Student: The site on this bacterial DUF4406 domain-containing protein mixes greasy leucines, a methionine and a tryptophan with a run of arginines. How can a 66-residue minibinder suit both kinds of chemistry?
The target: MRLYLAGPMTGYPDYNYPAFFAAADALRHAGYTILNPADIGLHPTWTWADYMRVGLDTLTTHAEAVAVLPGWEASRGARLEVRLARRLGLRVHTVFTWHALTPLFIPRRFTWSASAASVARILDSQ
The starting binder: MSKKEIVKEFLFLLVDLLEKTGGKASEEEIDKFLDAIMELNSDASEESIEKLSNYLEETFDDFKKP

Predicted starting complex, target first:
């Protein structure tokens, strides 16, 4: 399931990239595919609109849902992305909530594969 | 041009206008624009495209406004 990250960048230390990368890492470990705007990197000649065009293209073309970072409500860009996502019928939740929703959206086959200790117990019982 | 490409072009136009106007569009105006753009996703006729284009141009013709 592809999650687009939306959150504030302008006015934050390092454009809030550490928060974006941390959220992406956490949700990728949970099993989600993450579309992270911070992966675009800094382009010194780009305007706000240039970054937004890339983000909106990614959101409309590839995203299946949206994960929002803290402070998104005050970000002009993140608010536009969330307003659009809702009109597209995409789920919008916080990073924390997406992590809590993992059992509903990520197949349990990882749990089966990670049950090596359980398999060993079964074999010993024979 | 596909319906998805037309919608995307109008989204890019909205972003350009928001940047040029310094983000002065109200939340209600932004919602109206998004609703109109999403209407194209269901019916992208020449008439509906022209209406939306004229609406955006009139509303964001504020670079001519004081």
């Amino acid at each position: 399931m592809r999650l687009y990250l939306a959150g504030p960048m302008t006015g934050y230390p390092d454009y809030n990239y550490p928060a974006f990368f941390a959220a992406a890492d956490a949700l990728r470990h949970a099993g989600y595919t993450i579309l992270n705007p911070a992966d675009i990197g800094l382009h010194p000649t780009w305007t706000w609109a240039d970054y937004m065009r890339v983000g909106l293209d990614t959101l409309t073309t590839h995203a299946e849902a949206v994960a929002v970072l803290p402070g998104w409500e005050a970000s002009r860009g993140a608010r536009l992305e969330v307003r659009l996502a809702r009109r597209l019928g995409l789920r919008v939740h916080t990073v924390f909530t997406w992590h809590a929703l993992t059992p509903l959206f990520i197949p349990r086959r990882f749990t089966w594969s990670a049950s090596a200790a359980s398999v060993a117990r079964i074999l010993d019982s024979q | 041009m596909s319906k998805k490409e037309i919608v995307k072009e109008f989204l890019f136009l909205l972003v350009d206008l928001l940047e040029k106007t310094g983000g002065k569009a109200s939340e209600e105006e932004i919602d109206k624009f998004l609703d109109a753009i999403m209407e194209l996703n269901s019916d992208a006729s020449e008439e509906s495209i022209e209406k939306l284009s004229n609406y955006l141009e009139e509303t964001f013709d504020d670079f001519k406004k004081p």

Tutor: Its first helix lies along the target's W48, A49, M52 and R53, while its second faces L80, R83 and R87. Every structure and binding outcome here is computed, and none is measured.

Student: In the binder, F12 rests against the target's R53, and L34 against L80, R83 and R87. What does F12→V + L34→Q do?

Tutor: That variant is predicted to bind worse and has no reliable pose. A smaller side chain at 12 or a polar one at 34 could each cost nonpolar contact.

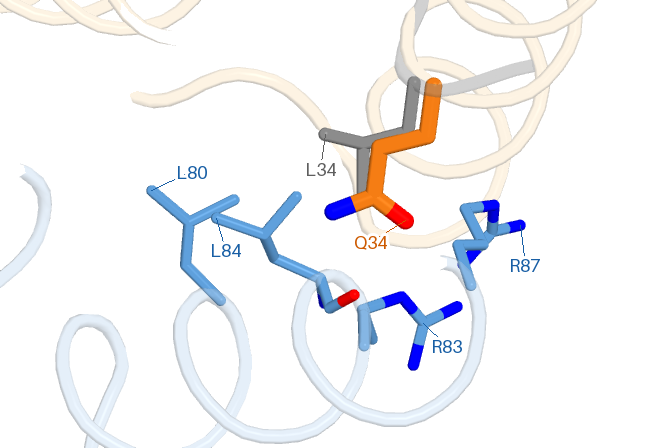
L34→Q laid onto the earlier design's pose near L80, R83 and R87, with the old side chain gray, the new one orange and target residues blue. Only one of the repeated predictions is pictured each time, with dashes for its possible hydrogen bonds; the text counts only contacts that most of the models share.

Student: What about E19→M + N41→R + E50→K? Binder E19 hydrogen-bonds to T47 and the A49 backbone and touches W48 and A49. N41 and E50 have no steady target contact.

Tutor: Predicted binding is stronger, so this becomes the best design so far. M19 trades the hydrogen bonds for packing against T47, W48 and A49. R41 hydrogen-bonds to the R87 backbone, and K50 makes no lasting contact. The new bond may help, but no substitution can take sole credit.

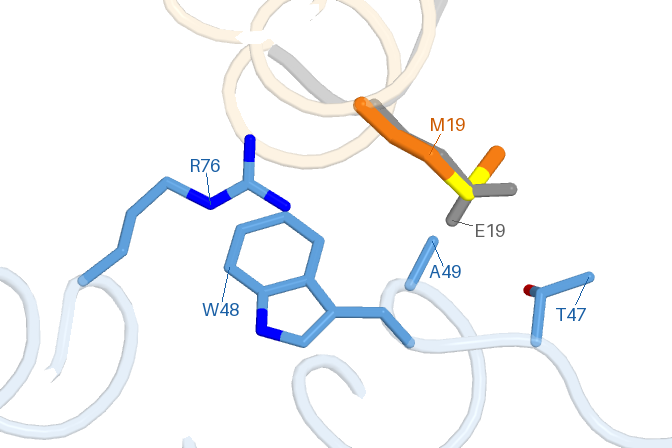
E19→M beside the target's T47, W48 and A49.

Student: From there, M19→E + E27→D? M19 has that packing, and binder E27 forms salt bridges with R79 and R83.

Tutor: This is predicted to bind better, and both substitutions carry forward. E19 keeps the packing and hydrogen-bonds to T47 and the backbones of W48 and A49. D27 retains the salt bridges with a shorter side chain, which may lose less freedom on binding.

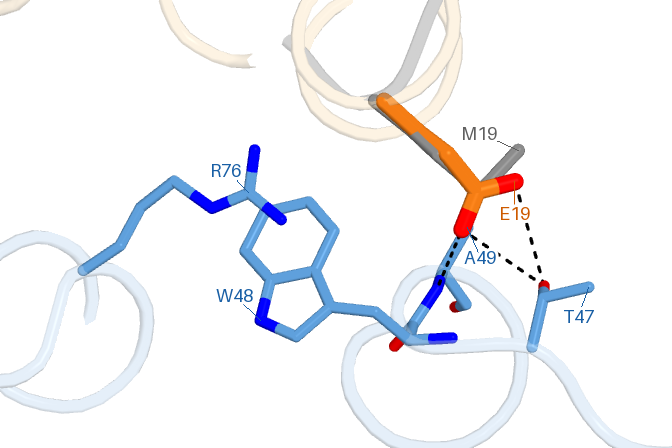
M19→E beside the target's T47, W48 and A49.

Student: And L11→F + E19→R + D35→E? Binder L11 touches L84, E19 has those hydrogen bonds, and D35 pairs with R87.

Tutor: Predicted binding is far weaker, with no dependable pose. Phenylalanine may crowd L84, and arginine cannot accept the hydrogen bonds that glutamate does.

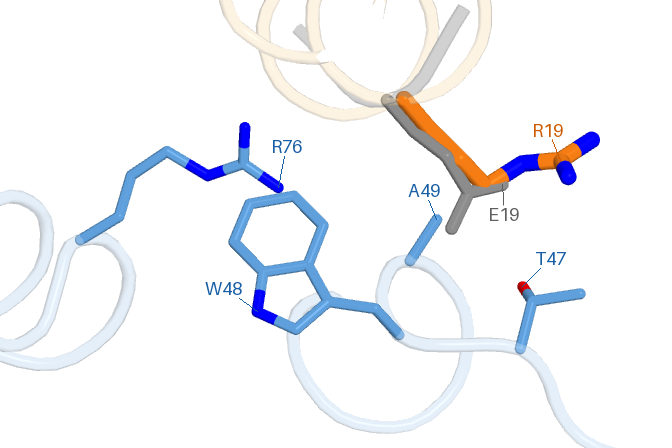
E19→R near the target's T47, W48 and A49.

Student: Binder V15 nestles against W48, A49 and M52, while E9 and E47 make no steady contact. How does E9→M + V15→A + E47→A fare?

Tutor: It is expected to be a weaker binder. A15 only grazes the target, and M9 and A47 find no lasting partner. Losing valine's two methyl groups probably leaves the hydrophobic patch underfilled.

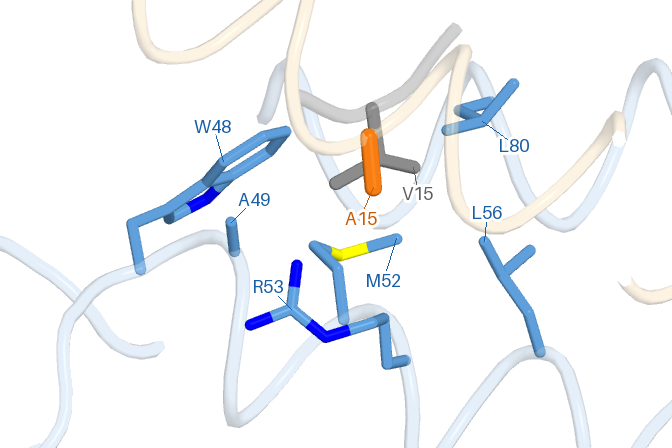
V15→A facing the target's W48, A49, M52 and L56.

Student: What of K4→V + E19→M? Binder K4 has no steady contact, and E19 is bonded around T47.

Tutor: Predicted binding is about the same, so the best design so far stays. V4 makes no steady contact either, and M19 packs against T47, W48 and A49 without hydrogen bonds. Methionine seems a fair substitute here, which hints that D27 contributed to the earlier gain.

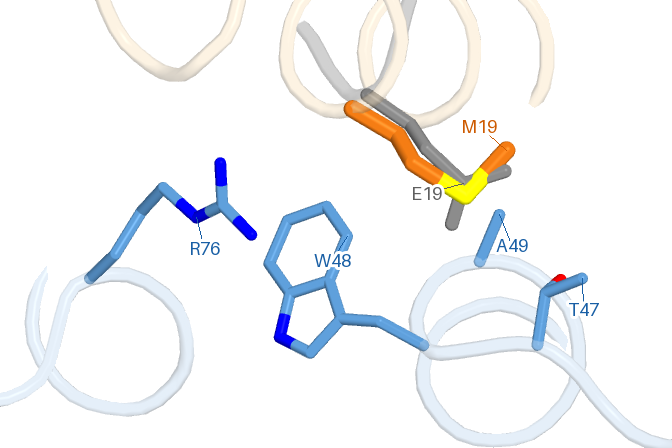
E19→M next to the target's T47, W48 and A49.

Student: Suppose E19→Y + L34→F, replacing the glutamate by T47 and the leucine against L80, R83 and R87?

Tutor: The variant is predicted to bind far worse. Y19 keeps the packing but loses the hydrogen bonds, while F34 keeps leucine's partners and adds L84. The contacts don't explain so large a drop, though the rings may fit awkwardly.

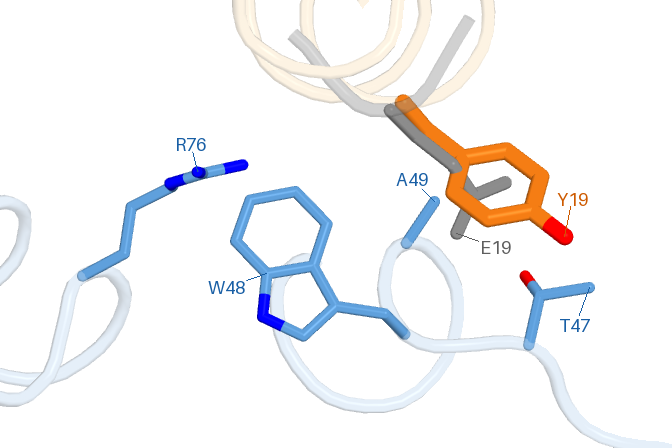
E19→Y by the target's T47, W48 and A49.

Student: Then D27→Q + L34→E? D27 pairs with R79 and R83, and L34 lies against L80, R83 and R87.

Tutor: It is expected to be a much weaker binder, and no convincing pose emerges. Glutamine gives up the charge at 27. An acid at 34 might seem to suit the arginines, but that position probably meets their hydrocarbon stems, in surroundings too greasy for a charge.

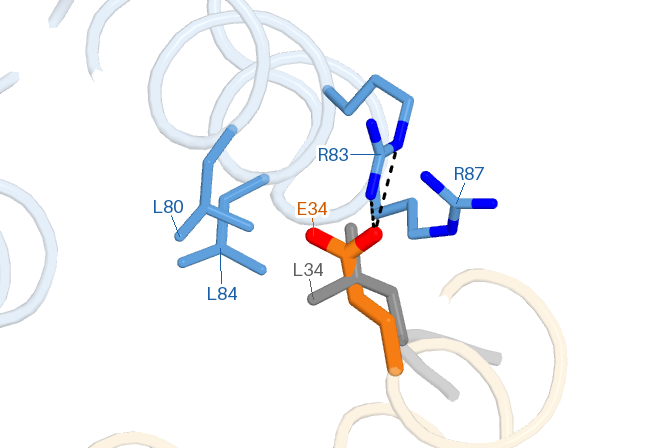
L34→E near the target's L80, R83, L84 and R87.

Student: V15 sits against W48, A49 and M52, and binder D31 forms salt bridges with R83 and R87. What happens with V15→Y + D31→I?

Tutor: Predicted binding is much weaker, and the pose is uncertain. Tyrosine may be too large for valine's space, and isoleucine offers the arginines no countercharge.

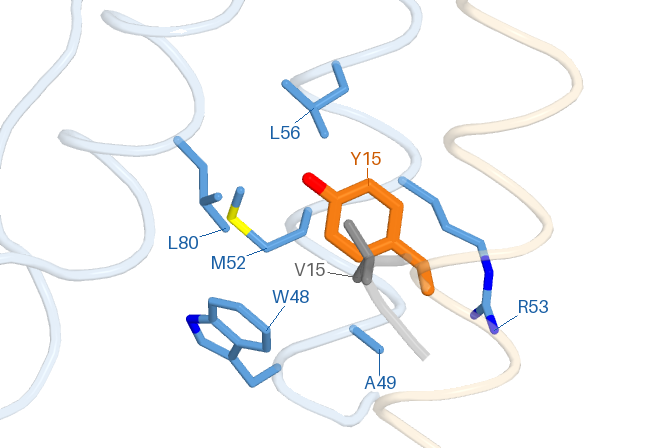
V15→Y near the target's W48, A49 and M52.

Student: How about F12→L + L18→I + R41→E? F12 touches R53, binder L18 touches W48, and R41 now only brushes R87 and L88.

Tutor: This is predicted to bind much worse. L12 and I18 keep the same partners, and E41 skims L88. However, V15 loses contact with W48 and E19 loses its bond to the W48 backbone, so the first helix may sit less snugly.

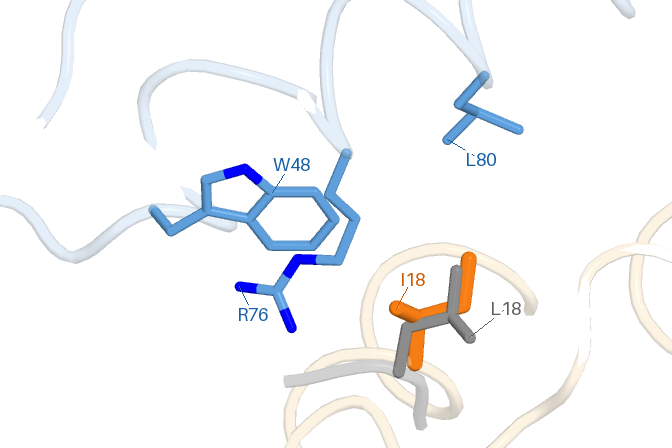
L18→I beside the target's W48, R76 and L80.

Student: And G22→A + L34→V? G22, in a binder loop, hardly reaches R76, and L34 contacts L80, R83 and R87.

Tutor: Expect a far weaker binder. A22 still hardly reaches R76, V34 only grazes L80 and R87, and D31 loses its salt bridge to R87. Valine may be too short, or the loop may need glycine's flexibility.

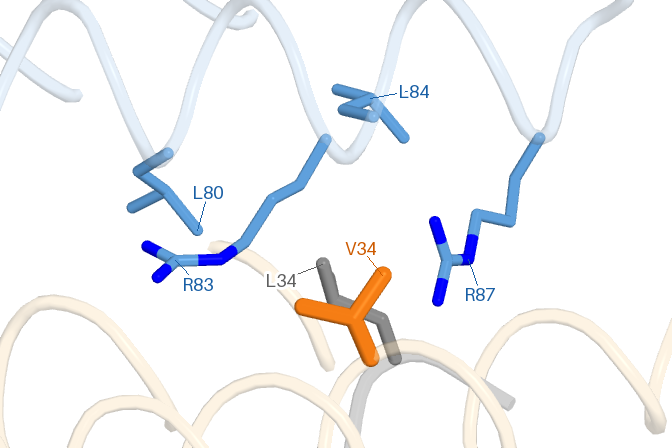
L34→V facing the target's L80, R83 and R87.

Student: What does F12→L + G22→S + D31→E give? F12 lies on R53, G22 is near R76, and D31 pairs with R83 and R87.

Tutor: Predicted binding is far weaker, although L12 still touches R53, S22 stays near R76 and E31 keeps the salt bridges. V15 and E19 lose the same W48 contacts as in the other variant with L12. That casts suspicion on losing the phenylalanine, without isolating it.

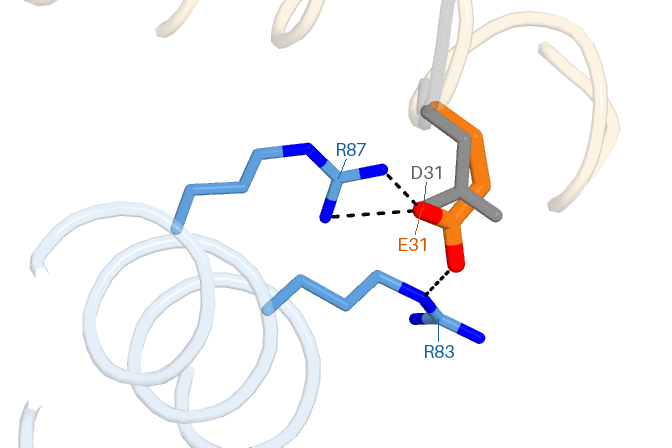
D31→E beside the target's R83 and R87.

Student: Take E19→D + L34→F + D35→V. E19 bonds around T47, L34 meets L80, R83 and R87, and D35 pairs with R87.

Tutor: It is predicted to bind far worse. D19 touches W48 and A49 but seems too short to hydrogen-bond. F34 contacts L80, R83 and L84, and V35 scarcely reaches R87. Binder D31 and M38 also let go of R87, so abandoning that arginine is a plausible cost.

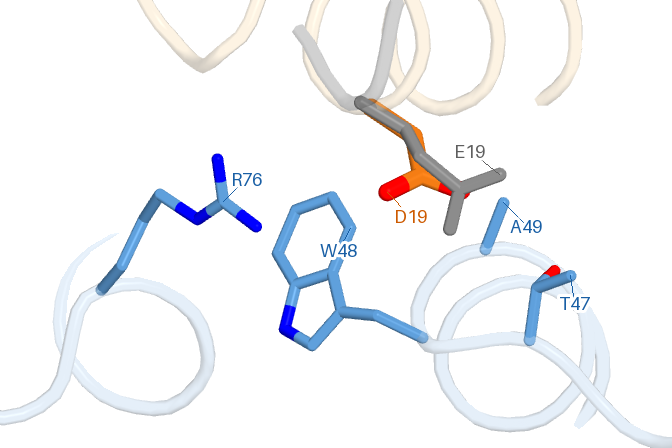
E19→D near the target's T47, W48 and A49.

Student: What about L18→E + E19→V + D31→W? L18 touches W48, E19 spans T47 to A49, and D31 holds R83 and R87.

Tutor: This is expected to be a much weaker binder. E18 stays on W48 and gains a salt bridge to R76, but V19 touches only W48, and W31 only R83. D27 also loses R83. The broken polar contacts probably outweigh the new ones.

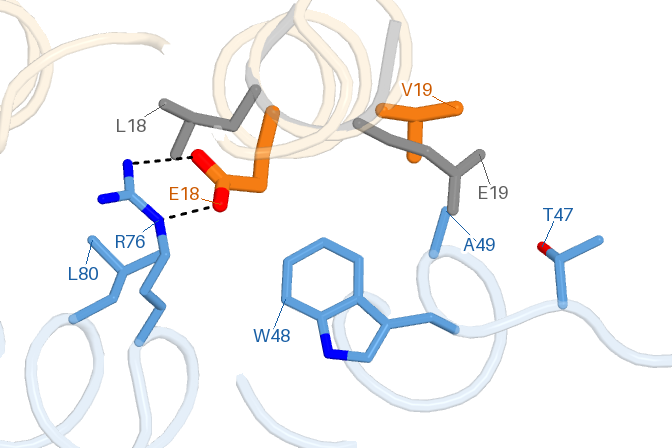
E19→V and L18→E near the target's T47, W48, A49 and R76.

Student: Binder K8 forms a salt bridge with D57, D16 forms one with R53, and L18 touches W48. How does K8→L + D16→G + L18→Q do?

Tutor: It is predicted to bind better and becomes the best design so far. L8 packs against D57, G16 just brushes A49 and R53, and Q18 stays on W48. K4 now hydrogen-bonds to T61, and the F12 backbone to R53, although E19 loses its bond to T47 and L34 its contact with L80. Exposed salt bridges often add little because water competes for them, and the helix may settle better without these.

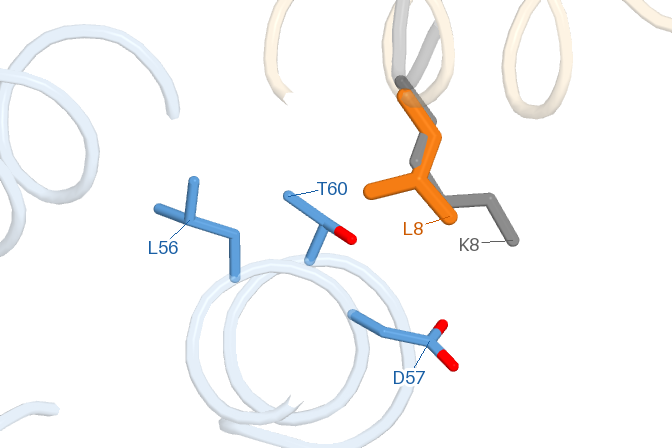
K8→L beside the target's L56, D57 and T60.

Student: From that design, V15→A + Q18→L + E19→M? V15 contacts W48, A49, M52 and L56, Q18 touches W48, and E19 bonds to the W48 and A49 backbones.

Tutor: Predicted binding is far weaker, with no trustworthy pose. L18 and M19 have both appeared in designs that fare well, so A15 is the likeliest cause, though the combination may matter.

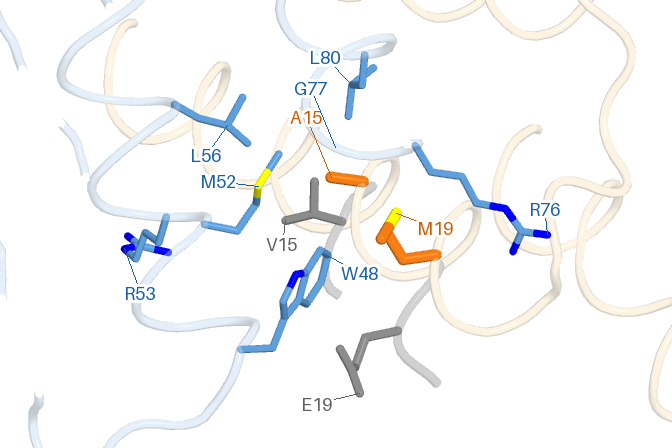
V15→A and E19→M near the target's W48, M52 and L56.

Student: And K4→N + L11→D + I30→T? K4 hydrogen-bonds to T61, L11 touches L84, and binder I30 touches L80.

Tutor: The variant is predicted to bind much worse and finds no settled pose. Aspartate and threonine put polar groups against target leucines, which probably costs hydrophobic packing and may also unsettle the binder's fold.

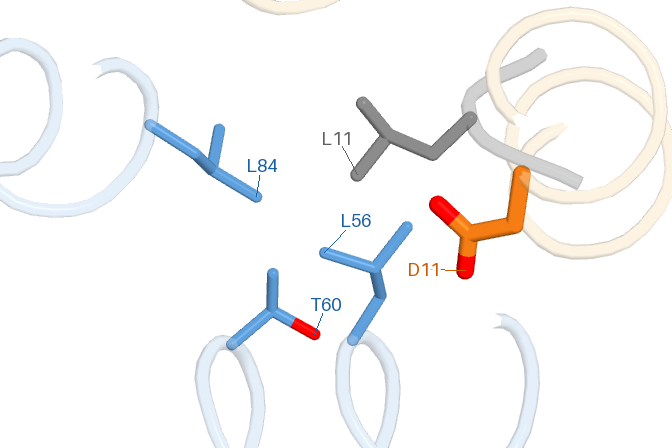
L11→D near the target's L56, T60 and L84.

Student: Which design comes out best overall?

Tutor: The one carrying K8→L + D16→G + L18→Q + E27→D + N41→R + E50→K. It is predicted to bind far better than the start, with a confidently modelled interface.
Its sequence: MSKKEIVLEFLFLLVGLQEKTGGKASDEEIDKFLDAIMELRSDASEESIKKLSNYLEETFDDFKKP

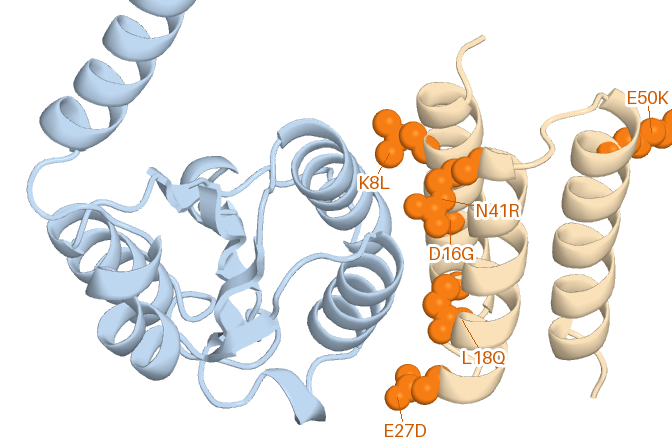
The final complex, with the target pale blue, the binder pale orange and side chains that differ from the start as orange spheres.

Student: So what does this target want from a binder?

Tutor: The predictions favor well-fitted nonpolar side chains bordered by acids. On the binder's first helix, that means L11 against L84, F12 against R53, and V15 against W48, A49, M52 and L56. Position 19 suits a long, unbranched side chain, either glutamate or methionine, while 8 and 16 can do without salt bridges.

On the second helix, they favor aspartates at 27, 31 and 35 facing R79, R83 and R87, with I30, L34 and M38 covering L80, L84 and the arginine stems.

They disfavor shrinking or greatly enlarging V15, replacing F12 or L34, putting charge against the leucines, and stripping acids from the arginine cluster. Because substitutions always come in groups, these preferences remain inferences, firmest where a pattern recurs.